# Tutorial: Improving a Nanobody Against an Acetyltransferase Domain, One Edit at a Time

The target is an N-acetyltransferase domain-containing protein from Bacteroidota, possibly one domain of a longer chain. The binder is a nanobody of 120 residues. Both are numbered sequentially along the chains shown, so the binder's numbers do not follow an antibody scheme.

Target sequence: MEIKHFNGDKKGQFEAFSDEEKAGLMTYKWYDDHCITIDHTEVYSSFEGKGVGKKLIVEGVAYARKNDLKIRPTCPFAKKYLERTSDYDDVLY

Starting binder sequence: QVQLQESGGGLVQPGGSLRLSCAASGSGFIITQVGWYRQDPGKGRELVALIDADDDSDYAGSVKGRFTISRDNAKNTVYLEMSSLKPEDTAVYYCNAVATDDFGRAHSFWGQGTQVTVSS

Backbone model:
């Protein structure tokens, strides 16, 4: 499973691919130059229970760490995942 | 079920223009995002432009300023207007729709693709 990243001027997304099939999608919007808001996470129904949502969040965290960004998680999945432990305090807004 | 039909591809000289169309049909879904992807043989699909339900658009850096995505809701059609085409824009172009069913579940639908060839 490969995670592809698209970053635009106003928003971006991470997409999980299994071969040519989309398995999941995580969208974000730029809040300011140093912060993204993760506002939506989807796992398509044929890929439920395979850890796709976790893989998407992990890539988003890696992107934020590499680029010295903070994350505002407004999506319920991302919020729960990032806030249930102190491991992500370095990227939480 | 959503069906997507791409059209408008073809052979064009460098510097030329094309307009791709992605006509959507079907029922039971609300489309929340449409993206244009392109693919070289043996490679994965690359997102080049997207438009969301609020008509906000974004572009990959390689096409920004040359490609424009737009939507005609009356025709259920999304367009990709491509100008200043370069040989590296040669690819099969696919549209993809993310849509929500009556139960709030997300789905993704692909068209069958249209070939764009930019060659001198």
């Amino acid at each position: 499973m490969e995670i592809k990243h698209f970053n635009g001027d106003k928003k971006g997304q991470f997409e999980a691919f299994s071969d040519e099939e989309k398995a999941g999608l995580m969208t974000y919007k730029w809040y300011d130059d140093h912060c993204i808001t993760i506002d939506h996470t989807e796992v398509y129904s044929s890929f439920e229970g395979k850890g796709v949502g976790k893989k998407l969040i992990v890539e988003g965290v890696a992107y934020a760490r590499k680029n010295d960004l903070k994350i505002r998680p407004t999506c319920p999945f991302a919020k729960k995942y990032l806030e249930r432990t102190s491991d992500y305090d370095d990227v939480l807004y | 079920q959503v069906q997507l039909q791409e059209s408008g591809g073809g052979l064009v000289q460098p510097g030329g223009s094309l307009r791709l169309s992605c006509a959507a049909s079907g029922s039971g879904f609300i489309i929340t995002q449409v993206g244009w992807y392109r693919q070289d043989p043996g490679k994965g699909r690359e997102l080049v432009a997207l438009i969301d339900a609020d008509d906000d658009s974004d572009y990959a850096g390689s096409v920004k300023g040359r490609f424009t995505i737009s939507r005609d809701n009356a025709k259920n059609t999304v367009y990709l207007e491509m100008s200043s085409l370069k040989p590296e824009d040669t690819a099969v172009y696919y549209c993809n729709a993310v849509a929500t069913d009556d139960f709030g579940r997300a789905h993704s639908f692909w068209g069958q693709g249209t070939q764009v060839t930019v060659s001198s």

Every structure and every binding outcome here is computed, and none has been measured.

In the starting model, the nanobody covers a target surface rich in lysines, with acidic and greasy residues between them. CDR2 lies along target residues Phe6 to Lys11. There, binder Asp52 forms a salt bridge with target Lys11, the side chain of binder Asp58 hydrogen-bonds to the target backbone at Asp9, Lys10 and Lys11, and binder Leu50 packs on Phe6 and Lys11. CDR3 covers a second area: binder Asn96 meets target Lys22, binder Val98 meets Leu25, and binder Ala106 and Ser108 rest near Tyr44. Framework residues help too, with binder Arg45 pairing with target Glu20 and binder Lys64 with target Asp9.

Each trial below changes one or two binder residues in the working design, the best version so far. An edit is carried forward only if the prediction improves. Before reading each outcome, try to guess it from the heading.

## 1. p.Ser57Leu

Once the p.Ser57Leu variant is modelled, the binder is predicted to bind the target more loosely, so the working design keeps Ser57. This CDR2 serine only grazes target Lys11, and the leucine finds no lasting contact at all. Nearby, binder Asp56 loses its backbone hydrogen bond to Lys11, and Asp58 loses one to the backbone of Asp9. A likely reason is that leucine offers nothing polar to a lysine-rich stretch and gains no greasy partner in return.

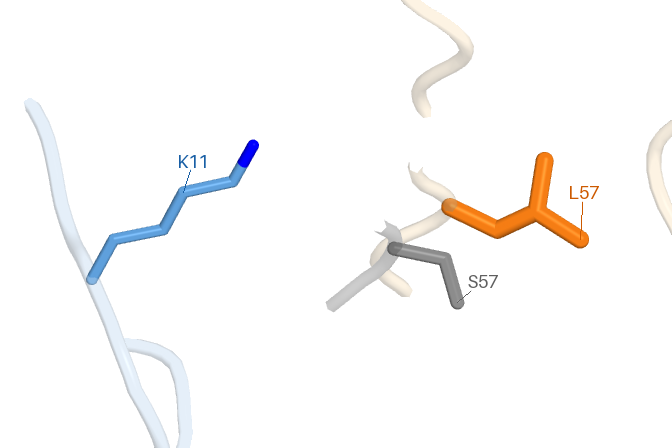
Close-up of p.Ser57Leu, with the old side chain in gray, the new one in orange and target Lys11 in blue. Each close-up shows one of several predicted models, with close polar atoms joined by dashes; some don't hold up in repeat predictions, and the text doesn't count them.

## 2. p.Asn96Asp with p.Thr100His

This pair of CDR3 edits was evaluated for its effect on binding to the target, and the predicted call is favorable. Both edits join the working design. Asn96 hydrogen-bonds to target Lys22, while Asp96 forms a salt bridge with it and still packs there. Thr100 has no steady partner, while His100 hydrogen-bonds to target Glu42 and packs on it. A negative charge facing a lysine plausibly helps, but the edits came together, so their shares cannot be separated.

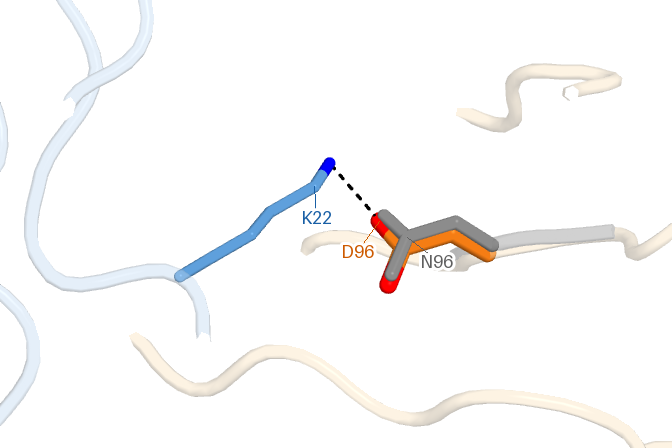
Close-up of p.Asn96Asp beside target Lys22.

## 3. p.Ala106Ile with p.Ser108Val

Together, p.Ala106Ile and p.Ser108Val leave the binder's predicted hold on the target much looser than that of the working design, which stays unchanged. Both sites are in CDR3: Ala106 packs on target Glu42 and Tyr44, and Ser108 on Lys22 and Tyr44. The model cannot place either new side chain dependably, so there are no new contacts to explain the drop. Both replacements are bulkier, which may matter, but this trial cannot say which one does the harm.

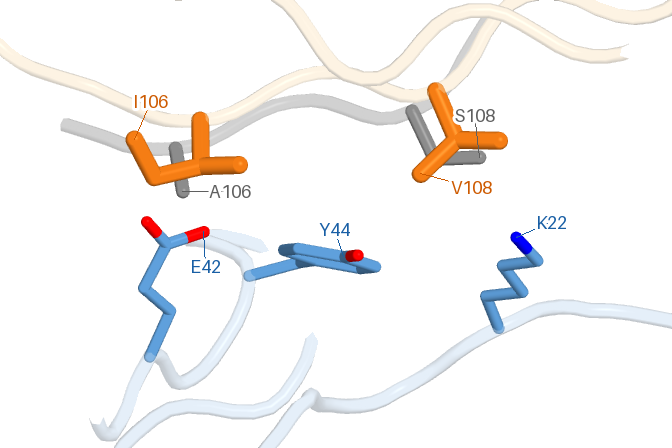
Close-up of p.Ala106Ile and p.Ser108Val near target Lys22, Glu42 and Tyr44.

## 4. p.Ser108Arg

With p.Ser108Arg in place, the binder is predicted to bind the target far more loosely, and Ser108 stays. The small serine sits against target Lys22 and Tyr44. The arginine has no reliable modelled position, so its contacts cannot be read. One plausible problem is charge, since a positive side chain is being introduced beside a lysine. Size may contribute as well.

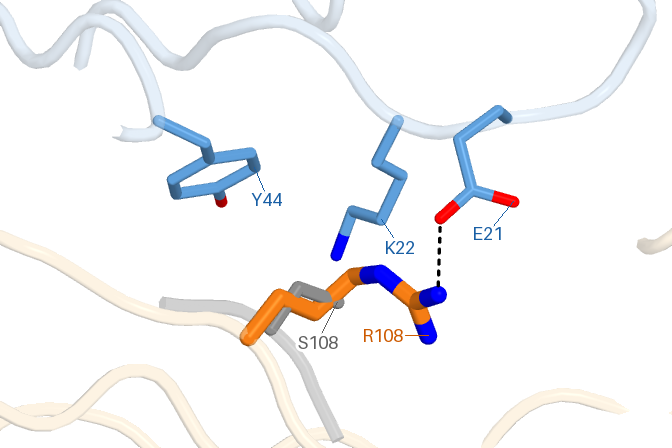
Close-up of p.Ser108Arg near target Glu21, Lys22 and Tyr44.

## 5. p.Asp96Glu with p.Ala106Ser

The pair p.Asp96Glu and p.Ala106Ser was evaluated for its effect on binding to the target, and the predicted call is unfavorable. Neither is kept. The direct contacts look sound: Glu96 retains the salt bridge with target Lys22, and Ser106 adds a hydrogen bond to target Glu42. The losses are elsewhere. Binder Tyr37 and Ser108 no longer pack on Lys22, and binder Arg45 drops its salt bridge with Glu20. Glutamate's extra length might disturb the crowd around Lys22, but the pairing leaves that open.

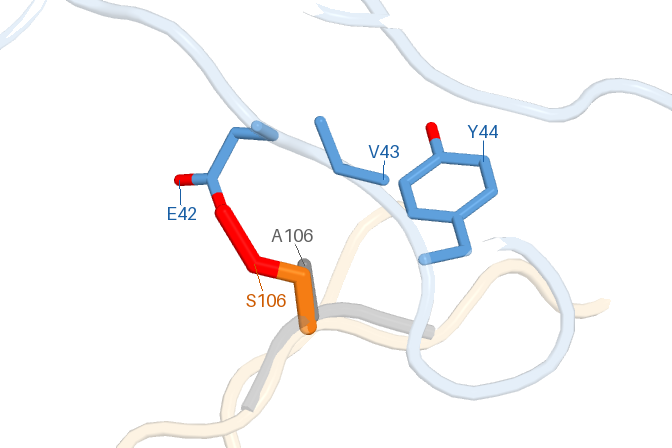
Close-up of p.Ala106Ser near target Glu42, Val43 and Tyr44.

## 6. p.Ser57Trp

The edit p.Ser57Trp leaves the binder's predicted hold on the target tighter than before, and Trp57 enters the working design. Where serine merely skims target Lys10 and Lys11, tryptophan packs on Lys10, and its backbone hydrogen-bonds to the same residue. Binder Ala60 also comes to rest on target Phe6. The gain probably reflects tryptophan's broad aromatic face, which can lie against a lysine side chain in a way that serine cannot.

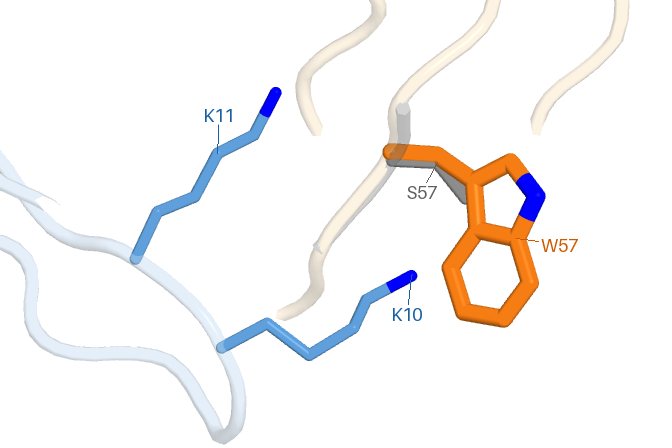
Close-up of p.Ser57Trp beside target Lys10 and Lys11.

## 7. p.Asp58Leu

Once the p.Asp58Leu variant is modelled, the binder is predicted to bind the target more loosely, so Asp58 stays. The aspartate side chain hydrogen-bonds to the target backbone at Asp9, Lys10 and Lys11. Leucine still packs on Phe6 and Lys11 and reaches Gly12 and Gln13, but it cannot make those hydrogen bonds. Binder Asp52 and Asp54 pick up salt bridges with target Lys29, which evidently do not compensate. Losing the polar side chain is the likeliest cost.

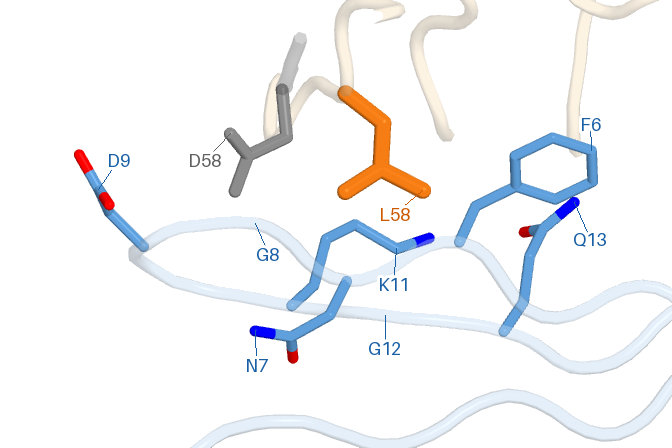
Close-up of p.Asp58Leu near target Phe6, Asn7, Gly8, Asp9, Lys11, Gly12 and Gln13.

## 8. p.Tyr59Arg with p.Asp96Pro

The pair p.Tyr59Arg and p.Asp96Pro was evaluated for its effect on binding to the target, and the predicted call is strongly unfavorable. Neither is kept. At CDR2, Arg59 does little more than Tyr59 did, with only light contact near target Phe6 and Gly8. At CDR3, Pro96 loses the salt bridge with target Lys22, since proline carries no charge. Binder Trp57 also lets go of Lys10. The lost charge pair is a reasonable suspect, though the trial does not isolate it.

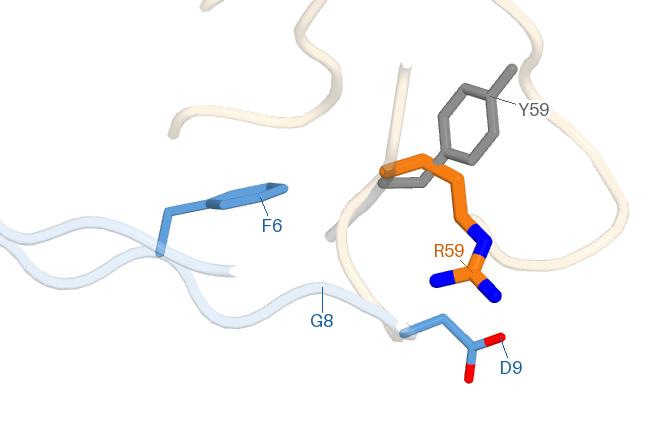
Close-up of p.Tyr59Arg near target Phe6, Gly8 and Asp9.

## 9. p.Asp52Ser

The edit p.Asp52Ser leaves the binder's predicted hold on the target much looser, and the working design keeps Asp52. This CDR2 aspartate forms a salt bridge with target Lys11. Serine is shorter and uncharged, and it only brushes that lysine. Binder Trp57 also stops packing on Lys10. The simplest inference is that Lys11 needs a negative partner here.

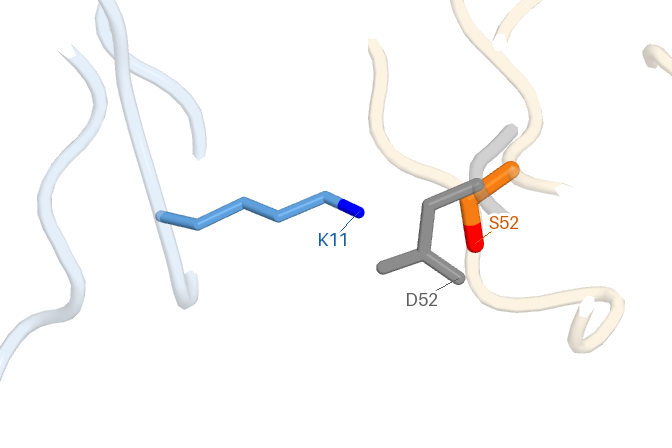
Close-up of p.Asp52Ser beside target Lys11.

## 10. p.Trp57Asp

With p.Trp57Asp in place, the binder is predicted to bind the target more loosely, so Trp57 remains. An acid near two lysines sounds promising, yet Asp57 makes no steady contact with the target. Both the packing on target Lys10 and the backbone hydrogen bond to it disappear. Apparently opposite charge alone does not replace the tryptophan's large surface at this position.

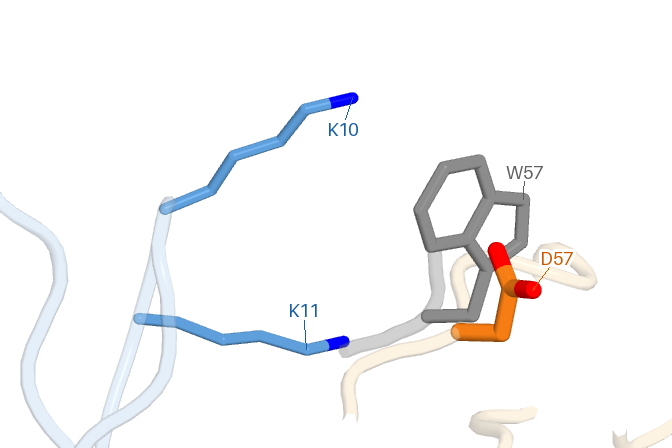
Close-up of p.Trp57Asp near target Lys10 and Lys11.

## 11. p.Trp57Ala with p.Asp96Asn

The pair p.Trp57Ala and p.Asp96Asn was evaluated for its effect on binding to the target, and the predicted call is unfavorable. The working design is unchanged. Ala57 only skims target Lys10 and Lys11, and binder Ala60 leaves Phe6. Asn96 still hydrogen-bonds to target Lys22 but gives up the salt bridge. Each edit removes something that could plausibly matter, an aromatic surface in one case and a charge in the other, and their effects cannot be divided.

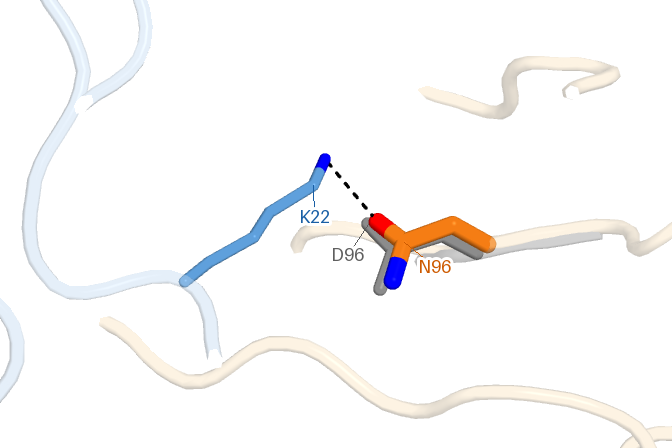
Close-up of p.Asp96Asn beside target Lys22.

## 12. p.Leu50Asn

The edit p.Leu50Asn leaves the binder's predicted hold on the target much looser, so Leu50 stays. In CDR2, this leucine packs on target Phe6 and Lys11. Asparagine loses Phe6 and makes only slight contact with Lys11 and Gln13. Binder Trp57 and Ala60 lose their contacts as well. A polar side chain is probably a poor match for the greasy ring of Phe6.

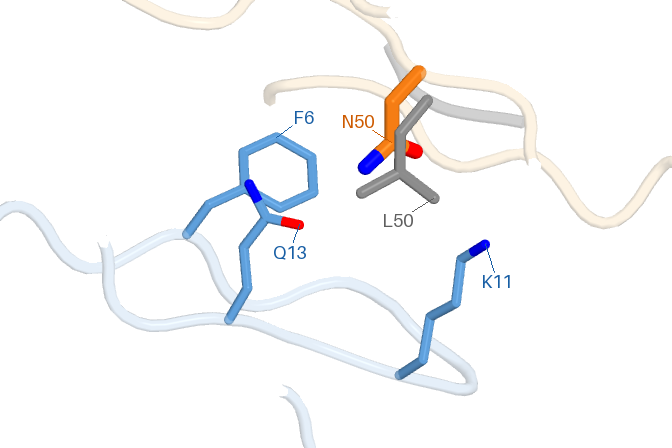
Close-up of p.Leu50Asn near target Phe6, Lys11 and Gln13.

## 13. p.Ala106Arg

With p.Ala106Arg in place, the binder is predicted to bind the target far more loosely, and Ala106 remains. On paper the arginine does well: it forms a salt bridge with target Glu42, hydrogen-bonds to His40 and still packs on Tyr44. The only listed loss is the hydrogen bond between binder Gln33 and target Gln13. These contacts do not explain so large a drop, and they show that a new salt bridge does not guarantee a better prediction.

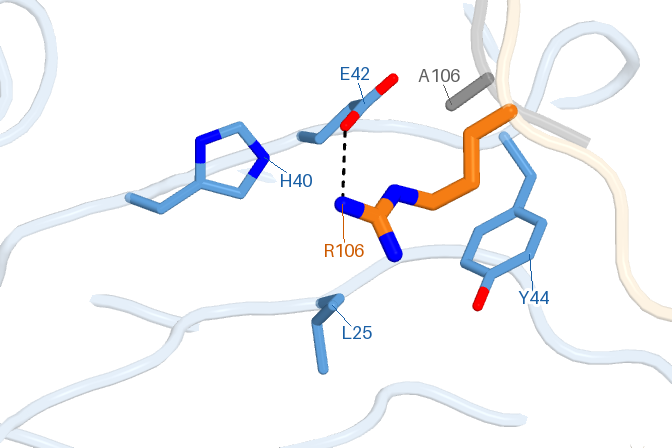
Close-up of p.Ala106Arg near target Leu25, His40, Glu42 and Tyr44.

## 14. p.His100Lys with p.Ser108Ile

The pair p.His100Lys and p.Ser108Ile was evaluated for its effect on binding to the target, and the predicted call is strongly unfavorable. Neither is kept. His100 hydrogen-bonds to target Glu42, and Ser108 packs on Lys22 and Tyr44. Neither replacement has a trustworthy modelled position, so the contacts cannot explain the result. Bulk at position 108 is a possible cause, but the lysine may share the blame.

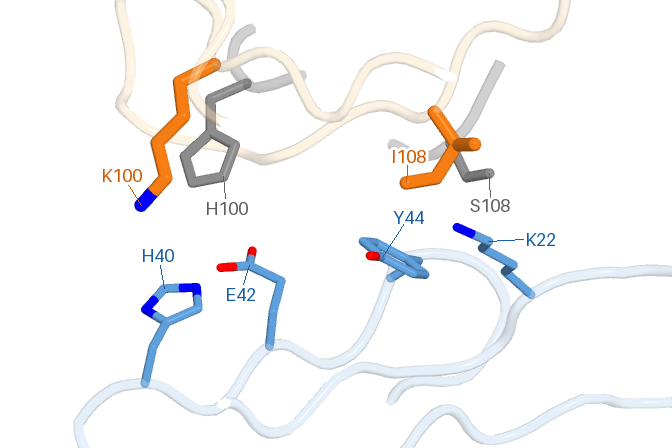
Close-up of p.Ser108Ile and p.His100Lys near target Lys22, His40, Glu42 and Tyr44.

## 15. p.Ala106Met

The edit p.Ala106Met leaves the binder's predicted hold on the target tighter, and Met106 joins the working design. Alanine reaches only target Glu42 and Tyr44. Methionine packs on those and on Leu25 and Val43, and the backbones of binder residue 106 and target Ser45 now hydrogen-bond. Binder Leu50 loses its packing on Lys11, an apparently affordable cost. The longer, uncharged side chain likely helps by covering more greasy surface.

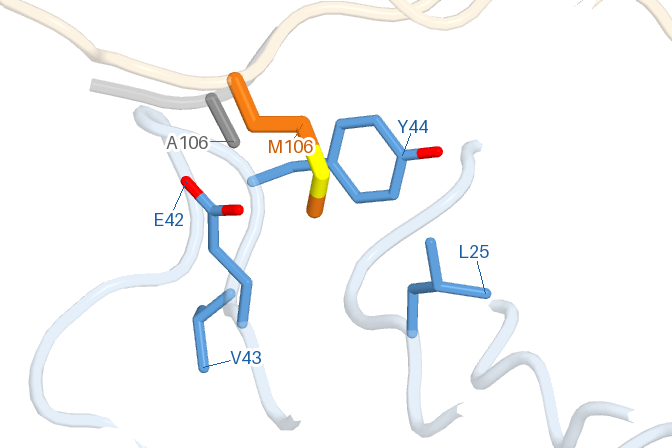
Close-up of p.Ala106Met near target Leu25, Glu42, Val43 and Tyr44.

## 16. p.Met106Trp

With p.Met106Trp in place, the binder is predicted to bind the target more loosely, so Met106 stays. Tryptophan packs on target His40, Glu42 and Tyr44 and hydrogen-bonds to Glu42, while the backbone bond with Ser45 survives. However, contact with Leu25 and Val43 is gone, and binder His100 loses its hydrogen bond to Glu42. The bulky ring may simply crowd its neighbor.

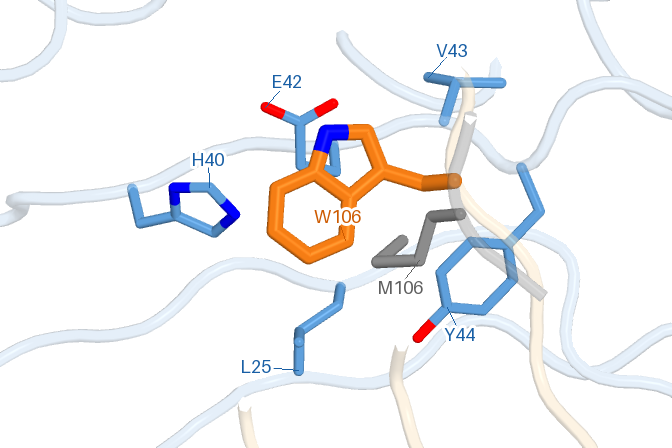
Close-up of p.Met106Trp near target Leu25, His40, Glu42, Val43 and Tyr44.

## 17. p.Met106Leu

The edit p.Met106Leu was evaluated for its effect on binding to the target, and the predicted call is neutral. With no gain to carry forward, the working design keeps Met106. Leucine still packs on target Glu42 and Tyr44 and preserves the backbone hydrogen bond with Ser45, though it no longer packs on Leu25 or Val43. Both side chains are uncharged, greasy and of moderate size, which probably explains why they are interchangeable here.

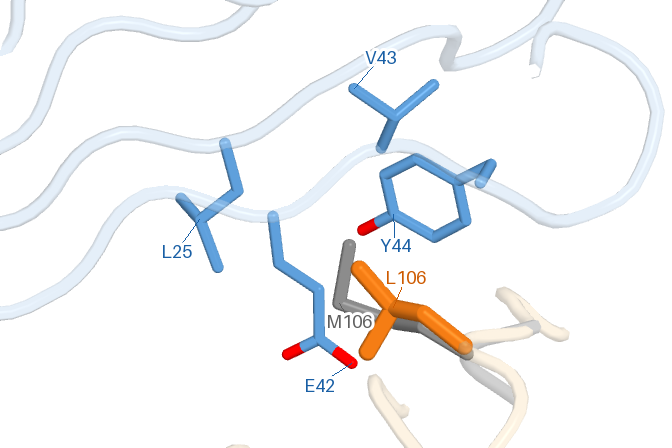
Close-up of p.Met106Leu near target Leu25, Glu42, Val43 and Tyr44.

## 18. p.Asp58Tyr

The edit p.Asp58Tyr leaves the binder's predicted hold on the target much looser, and Asp58 stays. Tyrosine packs on target Phe6, Asn7 and Gly8 but makes none of the aspartate's hydrogen bonds to the backbone of Asp9, Lys10 and Lys11. Binder Leu50 also loses Phe6, and the backbone hydrogen bonds from binder Asp56 and Trp57 vanish. As with leucine at this position, added packing does not appear to replace a small, polar acid.

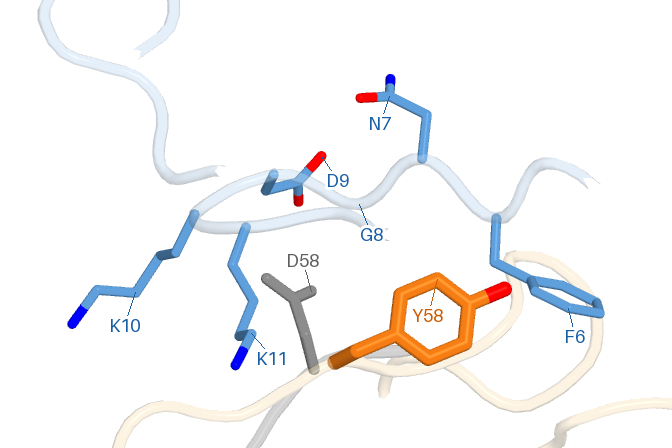
Close-up of p.Asp58Tyr near target Phe6, Asn7, Gly8, Asp9, Lys10 and Lys11.

## The final design

The best design overall is the one reached with p.Ala106Met. It carries p.Ser57Trp, p.Asn96Asp, p.Thr100His and p.Ala106Met, and it is predicted to bind far more tightly than the starting nanobody.

Final binder sequence: QVQLQESGGGLVQPGGSLRLSCAASGSGFIITQVGWYRQDPGKGRELVALIDADDDWDYAGSVKGRFTISRDNAKNTVYLEMSSLKPEDTAVYYCDAVAHDDFGRMHSFWGQGTQVTVSS

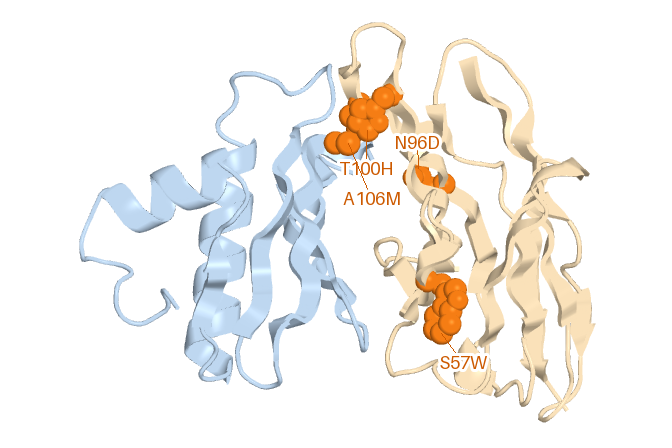
The whole final complex, with the target in pale blue, the binder in pale orange and the side chains that differ from the start as orange spheres.

## What this target wants from a binder

The predictions favor acids placed exactly where the target presents lysines or open backbone. Position 52 wants aspartate for Lys11. Position 58 wants aspartate for the backbone from Asp9 to Lys11, and both leucine and tyrosine fall short there. Aspartate also looks best at position 96, facing Lys22, although every edit at that site was paired with another.

Greasy and aromatic surface belongs at other points. Position 50 favors leucine against Phe6. Position 57 favors tryptophan against Lys10; leucine did not help there, and aspartate lost ground. Position 106 favors methionine or leucine, whereas arginine and tryptophan do worse despite their added polar contacts.

Position 108 is best left as serine: arginine alone is strongly unfavorable, and valine and isoleucine appear only in pairs that fail. Histidine at position 100 is promising beside Glu42, but its own contribution is never isolated.

The broader lesson is to avoid trading a well-placed small acid for bulk, and to avoid counting new contacts as proof of improvement. Several edits here gain a hydrogen bond or salt bridge and are still predicted to bind less well.